A histidine, set on a helix among lysines, arginines and small nonpolar side chains, is the most distinctive residue of this binding site. It belongs to the target, a type II toxin-antitoxin system RelE/ParE family toxin from Micrococcaceae. The binder is a helical miniprotein of 90 residues.

Target sequence: MADQVKRQWRWYSPRNEGQPVAKRELLDLPKHGQGALIAAMKRYSTGSERSGEVKPIEDHLMELRTQVGNDPFRLIFFRDTPVHAIALHVFYKNQKKLPRQNKKIAKDRLKTWRQAHRDDVDTRD

Starting binder: MKVELSEEDKKILEEFSEAMENGGSDEKMDELLDKGEDILNRAIADNKEELESKVVSLLAKEGKDVKDLDNEEGIGIYMMLFGQERLENQ

Computed backbone of the complex, before any changes:
């Protein structure tokens, strides 16, 4: 049986505003972090994520975890549907930020995403 | 040995870089990511060390000393750097 996983990434943006905020966060990373996360996102989209690369962090939130040299890069996301994975927050994991700050950003964005999609009636019957 | 990219392949990699930097629909981004990965996987089939060397060199220009890249990380990094390198070499 050929079980081919196919997922599509979407980038968090509050209510159809210009360039998605999560995509901007990726583009603000050093280039090696951008590339490593893009590779990890591609692996996830085809179900070929590596061991330990995807971790649940709480509730519906998941985290892509990458490391390039000594530089850890993270992307917090959730699965909106079996097909769509929503990238909520991208960051370089450093000692200057508390871990709960990144979780709070992602949790707030998840709430905003769900409200926008419920208000927009995007669920097609 | 130099990895040879056709002109069509180079154009696709440039479109990916532009879509990442200047915006593009999510569907177009998915398409360009898939095409770019296919191009680079074909290009490294016989030239893995050349791709790694190119990526390490480009990262060194940004002040990063990165070792032990695997093929998939190298492809991702190269895709993000490809447009930047070509613009800087003009």

All structures and binding effects described here come from computation rather than measurement. At the start, binder helix 1 meets target K23 and L27, while helix 2 offers acidic side chains to target K6, R10 and K42. Binder helices 3 and 4 and their connecting loop surround target H32 and reach target R43 and R50. Each trial changes the best binder so far, called the working design.

## Trial 1: Helix 4

With G to D at position 76, M to S at 80 and Q to E at 84 in place, the binder is predicted to fall far short of the working design. No reliable complex emerges. Binder G76 originally grazes target G35, and binder M80 rests against target Q34 and I38. Crowding at 76 and lost nonpolar contact at 80 are both plausible causes.

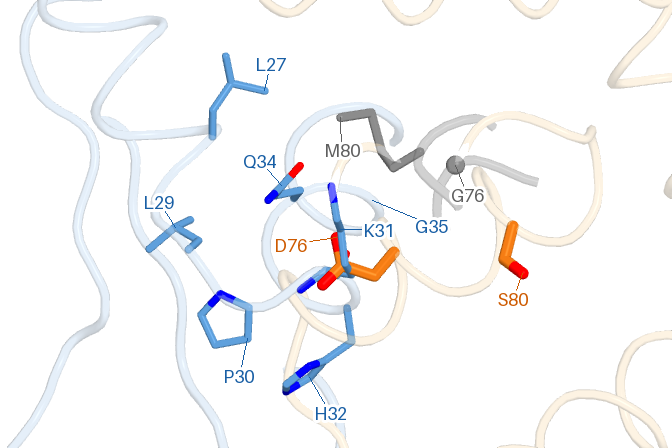
M to S at 80 and G to D at 76 are overlaid on the earlier pose near target K31, Q34 and G35, with old side chains gray, new ones orange and target residues blue. Throughout, dashed lines are the polar contacts of just the one model drawn; the text follows the consensus of the predictions, so the two can differ.

## Trial 2: Positions 24, 70 and 77

Predicted binding after G to L at position 24, D to Q at 70 and I to L at 77 is much weaker. The binder cannot be placed with confidence. Neutral glutamine cannot reproduce the salt bridge from binder D70 to target R50, and leucine may fit target H32 and G35 less well than isoleucine, but these effects are inseparable here.

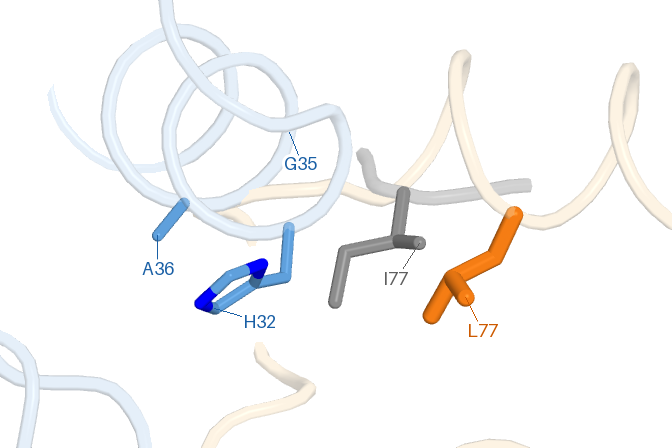
I to L at 77 is overlaid on the earlier pose beside target H32, G35 and A36.

## Trial 3: Positions 20, 33 and 70

Computationally, the binder carrying M to I at position 20, L to Y at 33 and D to T at 70 binds far less favorably than the working design. Its placement is uncertain. Beforehand, binder M20 lies against target K23 and L27, and binder L33 against target K42. Branching or added bulk may spoil those fits, and position 70 again loses its charge.

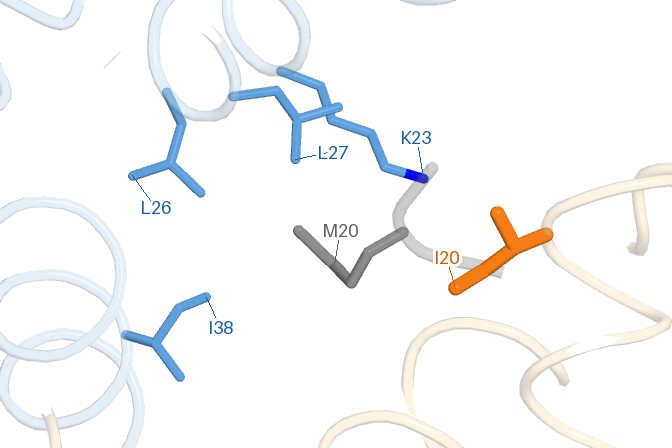
M to I at 20 is overlaid on the earlier pose near target K23, L26, L27 and I38.

## Trial 4: Position 72

With E to D at position 72, the modelled binder holds the target about as tightly. The shorter acid on helix 4 keeps the salt bridges to target R43 and R50, suggesting that charge matters more than reach here. The change is not adopted.

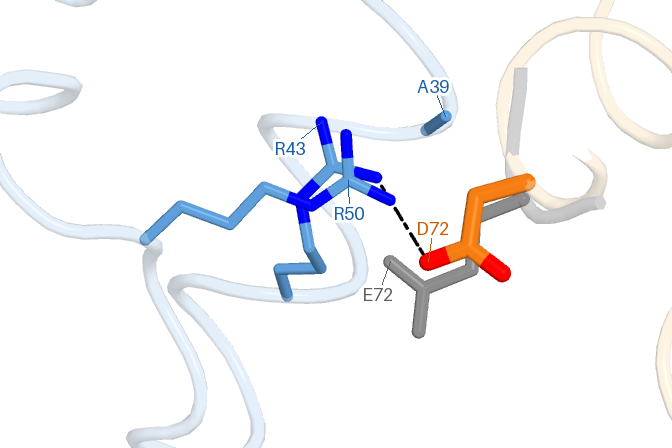
E to D at 72 is shown with target A39, R43 and R50.

## Trial 5: Positions 33, 34 and 70

Predicted affinity after L to Y at position 33, D to Y at 34 and D to P at 70 stands far below that of the working design. No dependable pose results. The changes remove the acids that pair binder position 34 with target K6 and K42, and position 70 with target R50, probably a poor trade on so basic a surface.

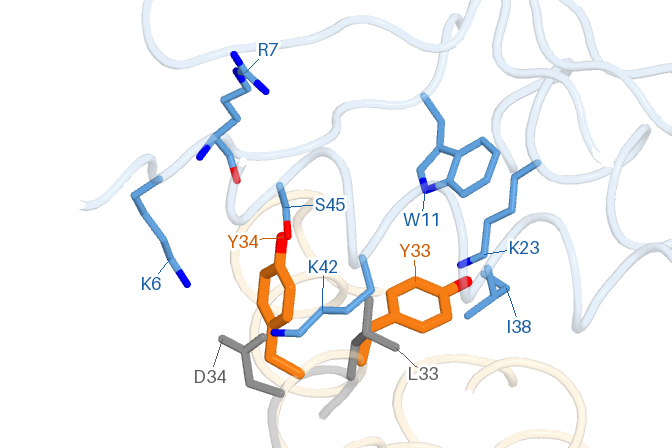
L to Y at 33 and D to Y at 34 are overlaid on the earlier pose near target K6, I38 and K42.

## Trial 6: Position 73

With E to Q at position 73 in place, the binder is predicted to outbind the working design. This helix 4 residue gives up its salt bridge to target R50, settles against target A36, and hydrogen bonds to target T66 and the backbone of target Q67. An amide can donate hydrogen bonds where a carboxylate cannot, which likely explains the gain. The change is kept.

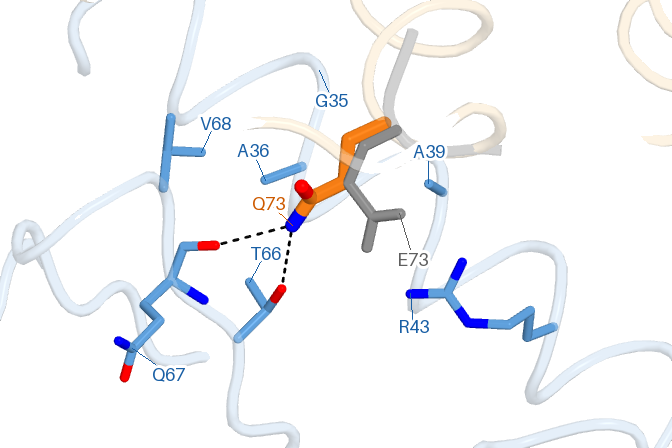
E to Q at 73 is shown with target A36, T66 and Q67.

## Trial 7: Positions 44 and 72

Computed binding after I to L at position 44 and E to D at 72 is stronger, and both changes are carried forward. Position 44, on helix 2, makes no lasting target contact, and binder D72 retains the same arginine partners. Elsewhere, binder K64 gains contact with target V68, while binder E27 loses a salt bridge to target R10. Since D72 alone makes little difference in trial 4, L44 may help indirectly, but the contacts leave this open.

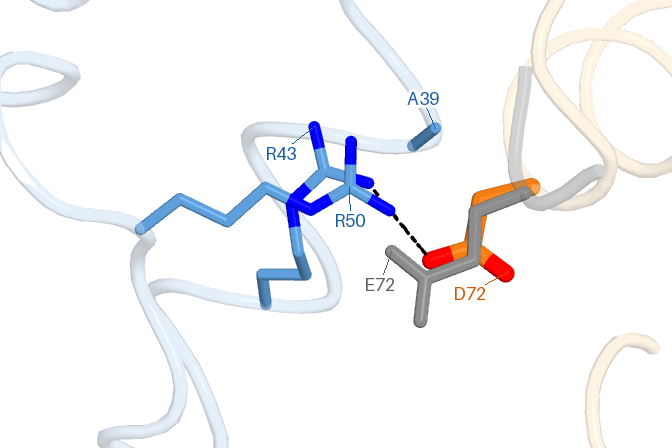
E to D at 72 appears beside target A39, R43 and R50.

## Trial 8: Positions 34, 62 and 68

Computationally, the binder carrying D to S at position 34, E to D at 62 and D to R at 68 compares unfavorably with the working design. Binder E62, on helix 3, touches target P30 and hydrogen bonds to target K31 and H32, whereas aspartate seems too short to reach. Binder S34 loses the salt bridge to target K42, and binder R68 leaves target V68 and G69. Any of these losses could contribute.

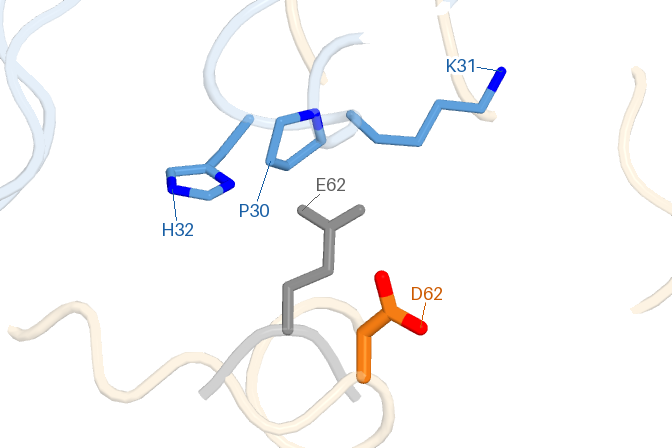
E to D at 62 is shown with target P30, K31 and H32.

## Trial 9: Positions 62 and 64

With E to T at position 62 and K to R at 64, the binder is expected to hold the target less tightly. Threonine also forfeits the contacts of binder E62. In the adjoining loop, binder R64 keeps the contact with target H32 and the salt bridge to target D71 while trading target V68 for P30, apparently too little compensation.

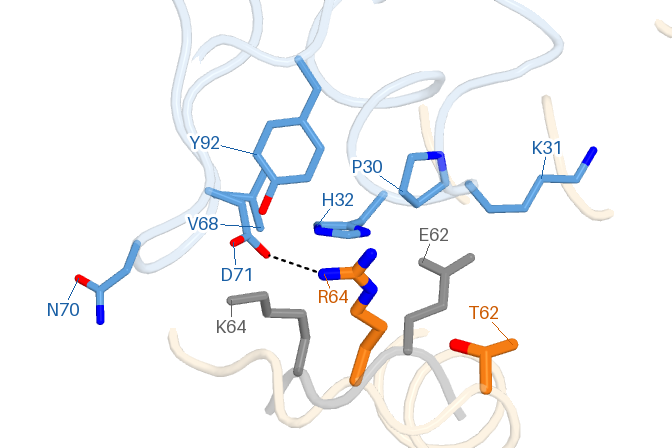
K to R at 64 and E to T at 62 are shown with target P30, H32, V68 and D71.

## Trial 10: Positions 30, 37 and 66

Modelled affinity after D to F at position 30, E to D at 37 and V to I at 66 stands above that of the working design. On helix 2, position 30 exchanges polar bonds with target W9 and R10 for packing against target W9, W11 and M41, and binder D26 and M29 also come to rest on target W11. Binder D37 still pairs with target K42, and position 66 stays clear of the target. Covering the nonpolar patch is the likeliest benefit, though it is not isolated. All three changes are kept.

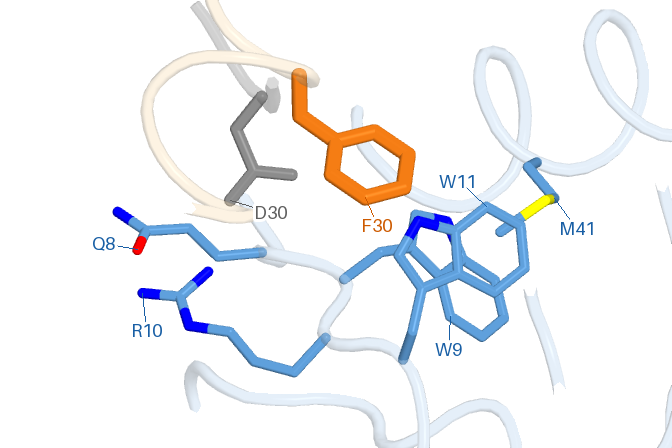
D to F at 30 is shown with target W9, R10, W11 and M41.

## Trial 11: Positions 41, 62 and 64

With N to K at position 41, E to Q at 62 and K to Y at 64 in place, the binder is predicted to outbind the working design. Binder K41 has no stable target partner, and binder Q62 only brushes target K31. Binder Y64 gives up the salt bridge to target D71 but lies against target P30 and H32, and binder L59 and I66 join it at the histidine. This packing may offset the lost hydrogen bonds at 62. The three changes enter the working design.

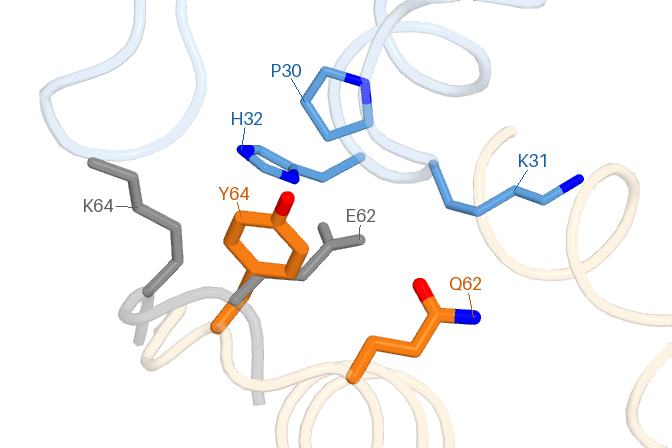
K to Y at 64 and E to Q at 62 appear near target P30, K31 and H32, with the old binder overlaid on the new pose.

## Trial 12: Positions 29, 50 and 68

Predicted binding after M to I at position 29, E to K at 50 and D to N at 68 is much weaker. Position 29 loses target W11, the binder shifts, and helix 1 loses its backbone hydrogen bonds to target K23. Positions 50 and 68 lack steady contacts before and after, so suspicion falls, without proof, on the shorter, branched isoleucine.

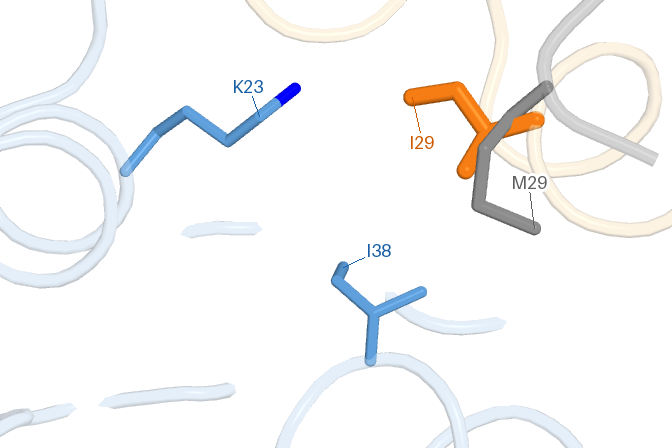
M to I at 29 appears near target K23 and I38, with the old binder overlaid on the new pose.

## Trial 13: Positions 38, 47 and 68

Computationally, the binder carrying D to E at position 38, N to D at 47 and D to N at 68 binds comparably to the working design. None of these residues engages the target steadily, and none of the changes is kept. Binder N68 thus seems unlikely to explain trial 12 alone.

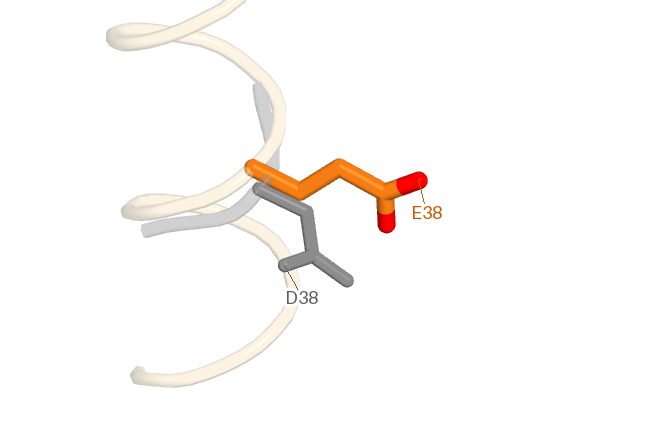
D to E at 38 is shown with no target residue near enough to draw.

## Trial 14: Positions 62, 73 and 76

With Q to S at position 62, Q to L at 73 and G to N at 76, the modelled binder holds the target far less tightly. It has no trustworthy pose. Leucine cannot make the side-chain hydrogen bond from binder Q73 to the backbone of target Q67, and asparagine at 76 may crowd target G35, as aspartate may in trial 1.

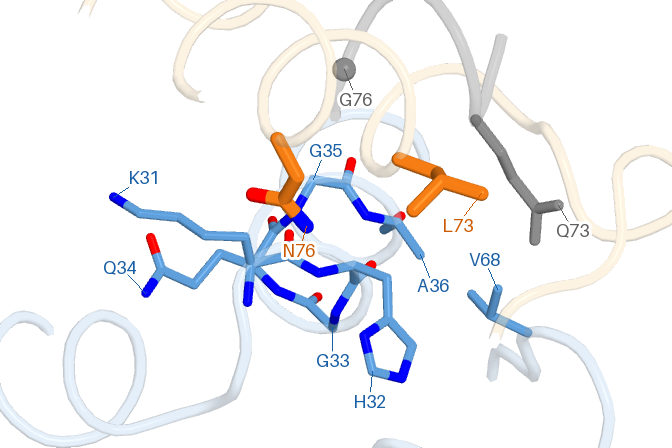
G to N at 76 and Q to L at 73 are overlaid on the earlier pose near target G35, A36 and V68.

## Trial 15: Positions 59, 64 and 72

Computed affinity after L to K at position 59, Y to H at 64 and D to R at 72 stands far below that of the working design. The new contacts cannot be assigned reliably. Arginine at 72 probably repels target R43 and R50, while the other changes may loosen the packing around target H32.

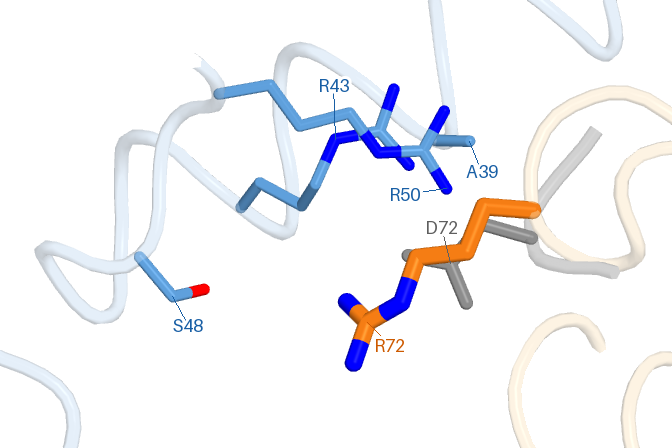
D to R at 72 is shown with target R43, S48 and R50.

## Trial 16: Positions 54, 65 and 74

With K to R at position 54, D to Y at 65 and G to I at 74 in place, the binder is predicted to outbind the working design, and all three are adopted. None touches the target steadily before or after, so contacts do not explain the gain. Replacing a glycine might stabilize helix 4.

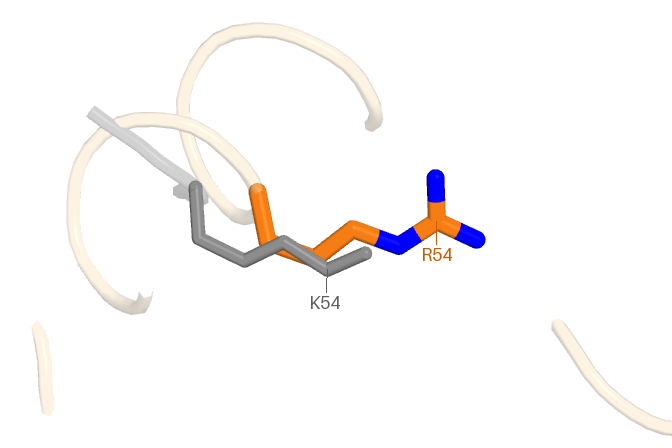
K to R at 54 is shown with no target residue close enough to include.

## Trial 17: Positions 30, 33 and 80

Predicted binding after F to M at position 30, L to F at 33 and M to S at 80 is much weaker. Binder M30 retains target W9 and M41 but loses target W11. Binder S80 trades contacts with target K31 and Q34 for a hydrogen bond to the backbone of target G35. Binder F33 extends beyond target I38 to A39 and K42, yet this broader contact does not rescue the design, perhaps because of the packing lost elsewhere.

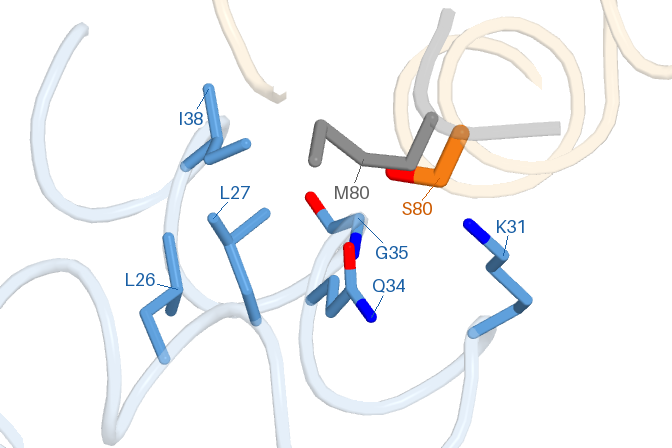
M to S at 80 is shown with target K31, Q34, G35 and I38.

## What the target favors

The best design is that of trial 16, which is predicted to bind far better than the starting binder and has a confidently modelled interface.

Final binder: MKVELSEEDKKILEEFSEAMENGGSDEKMFELLDKGDDILKRALADNKEELESRVVSLLAKQGYYIKDLDNDQIIGIYMMLFGQERLENQ

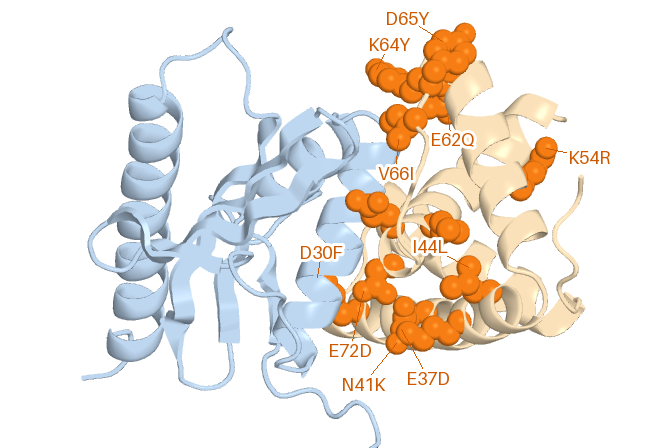
The final complex shows the target in pale blue and the binder in pale orange, with side chains that differ from the start as orange spheres.

The predictions favor nonpolar cover for the target's aromatic residues: binder M29 and F30 at the patch formed by target W9, W11 and M41, and binder L59, Y64, I66 and I77 around target H32. Binder M20, L33, M80 and L81 extend this packing. They also favor acids facing basic residues, with binder D34 at target K42, binder D70 at target R50, and either acid at 72 pairing with target R43 and R50. At binder position 73 they prefer a hydrogen-bonding amide, the only gain traced to a single change.

The predictions disfavor replacing binder G76 with larger polar residues, removing or reversing the charges at 34, 70 and 72, placing aromatics at 33 or serine at 80, and uncovering target W11. Each of these cautions is an inference from changes made in combination.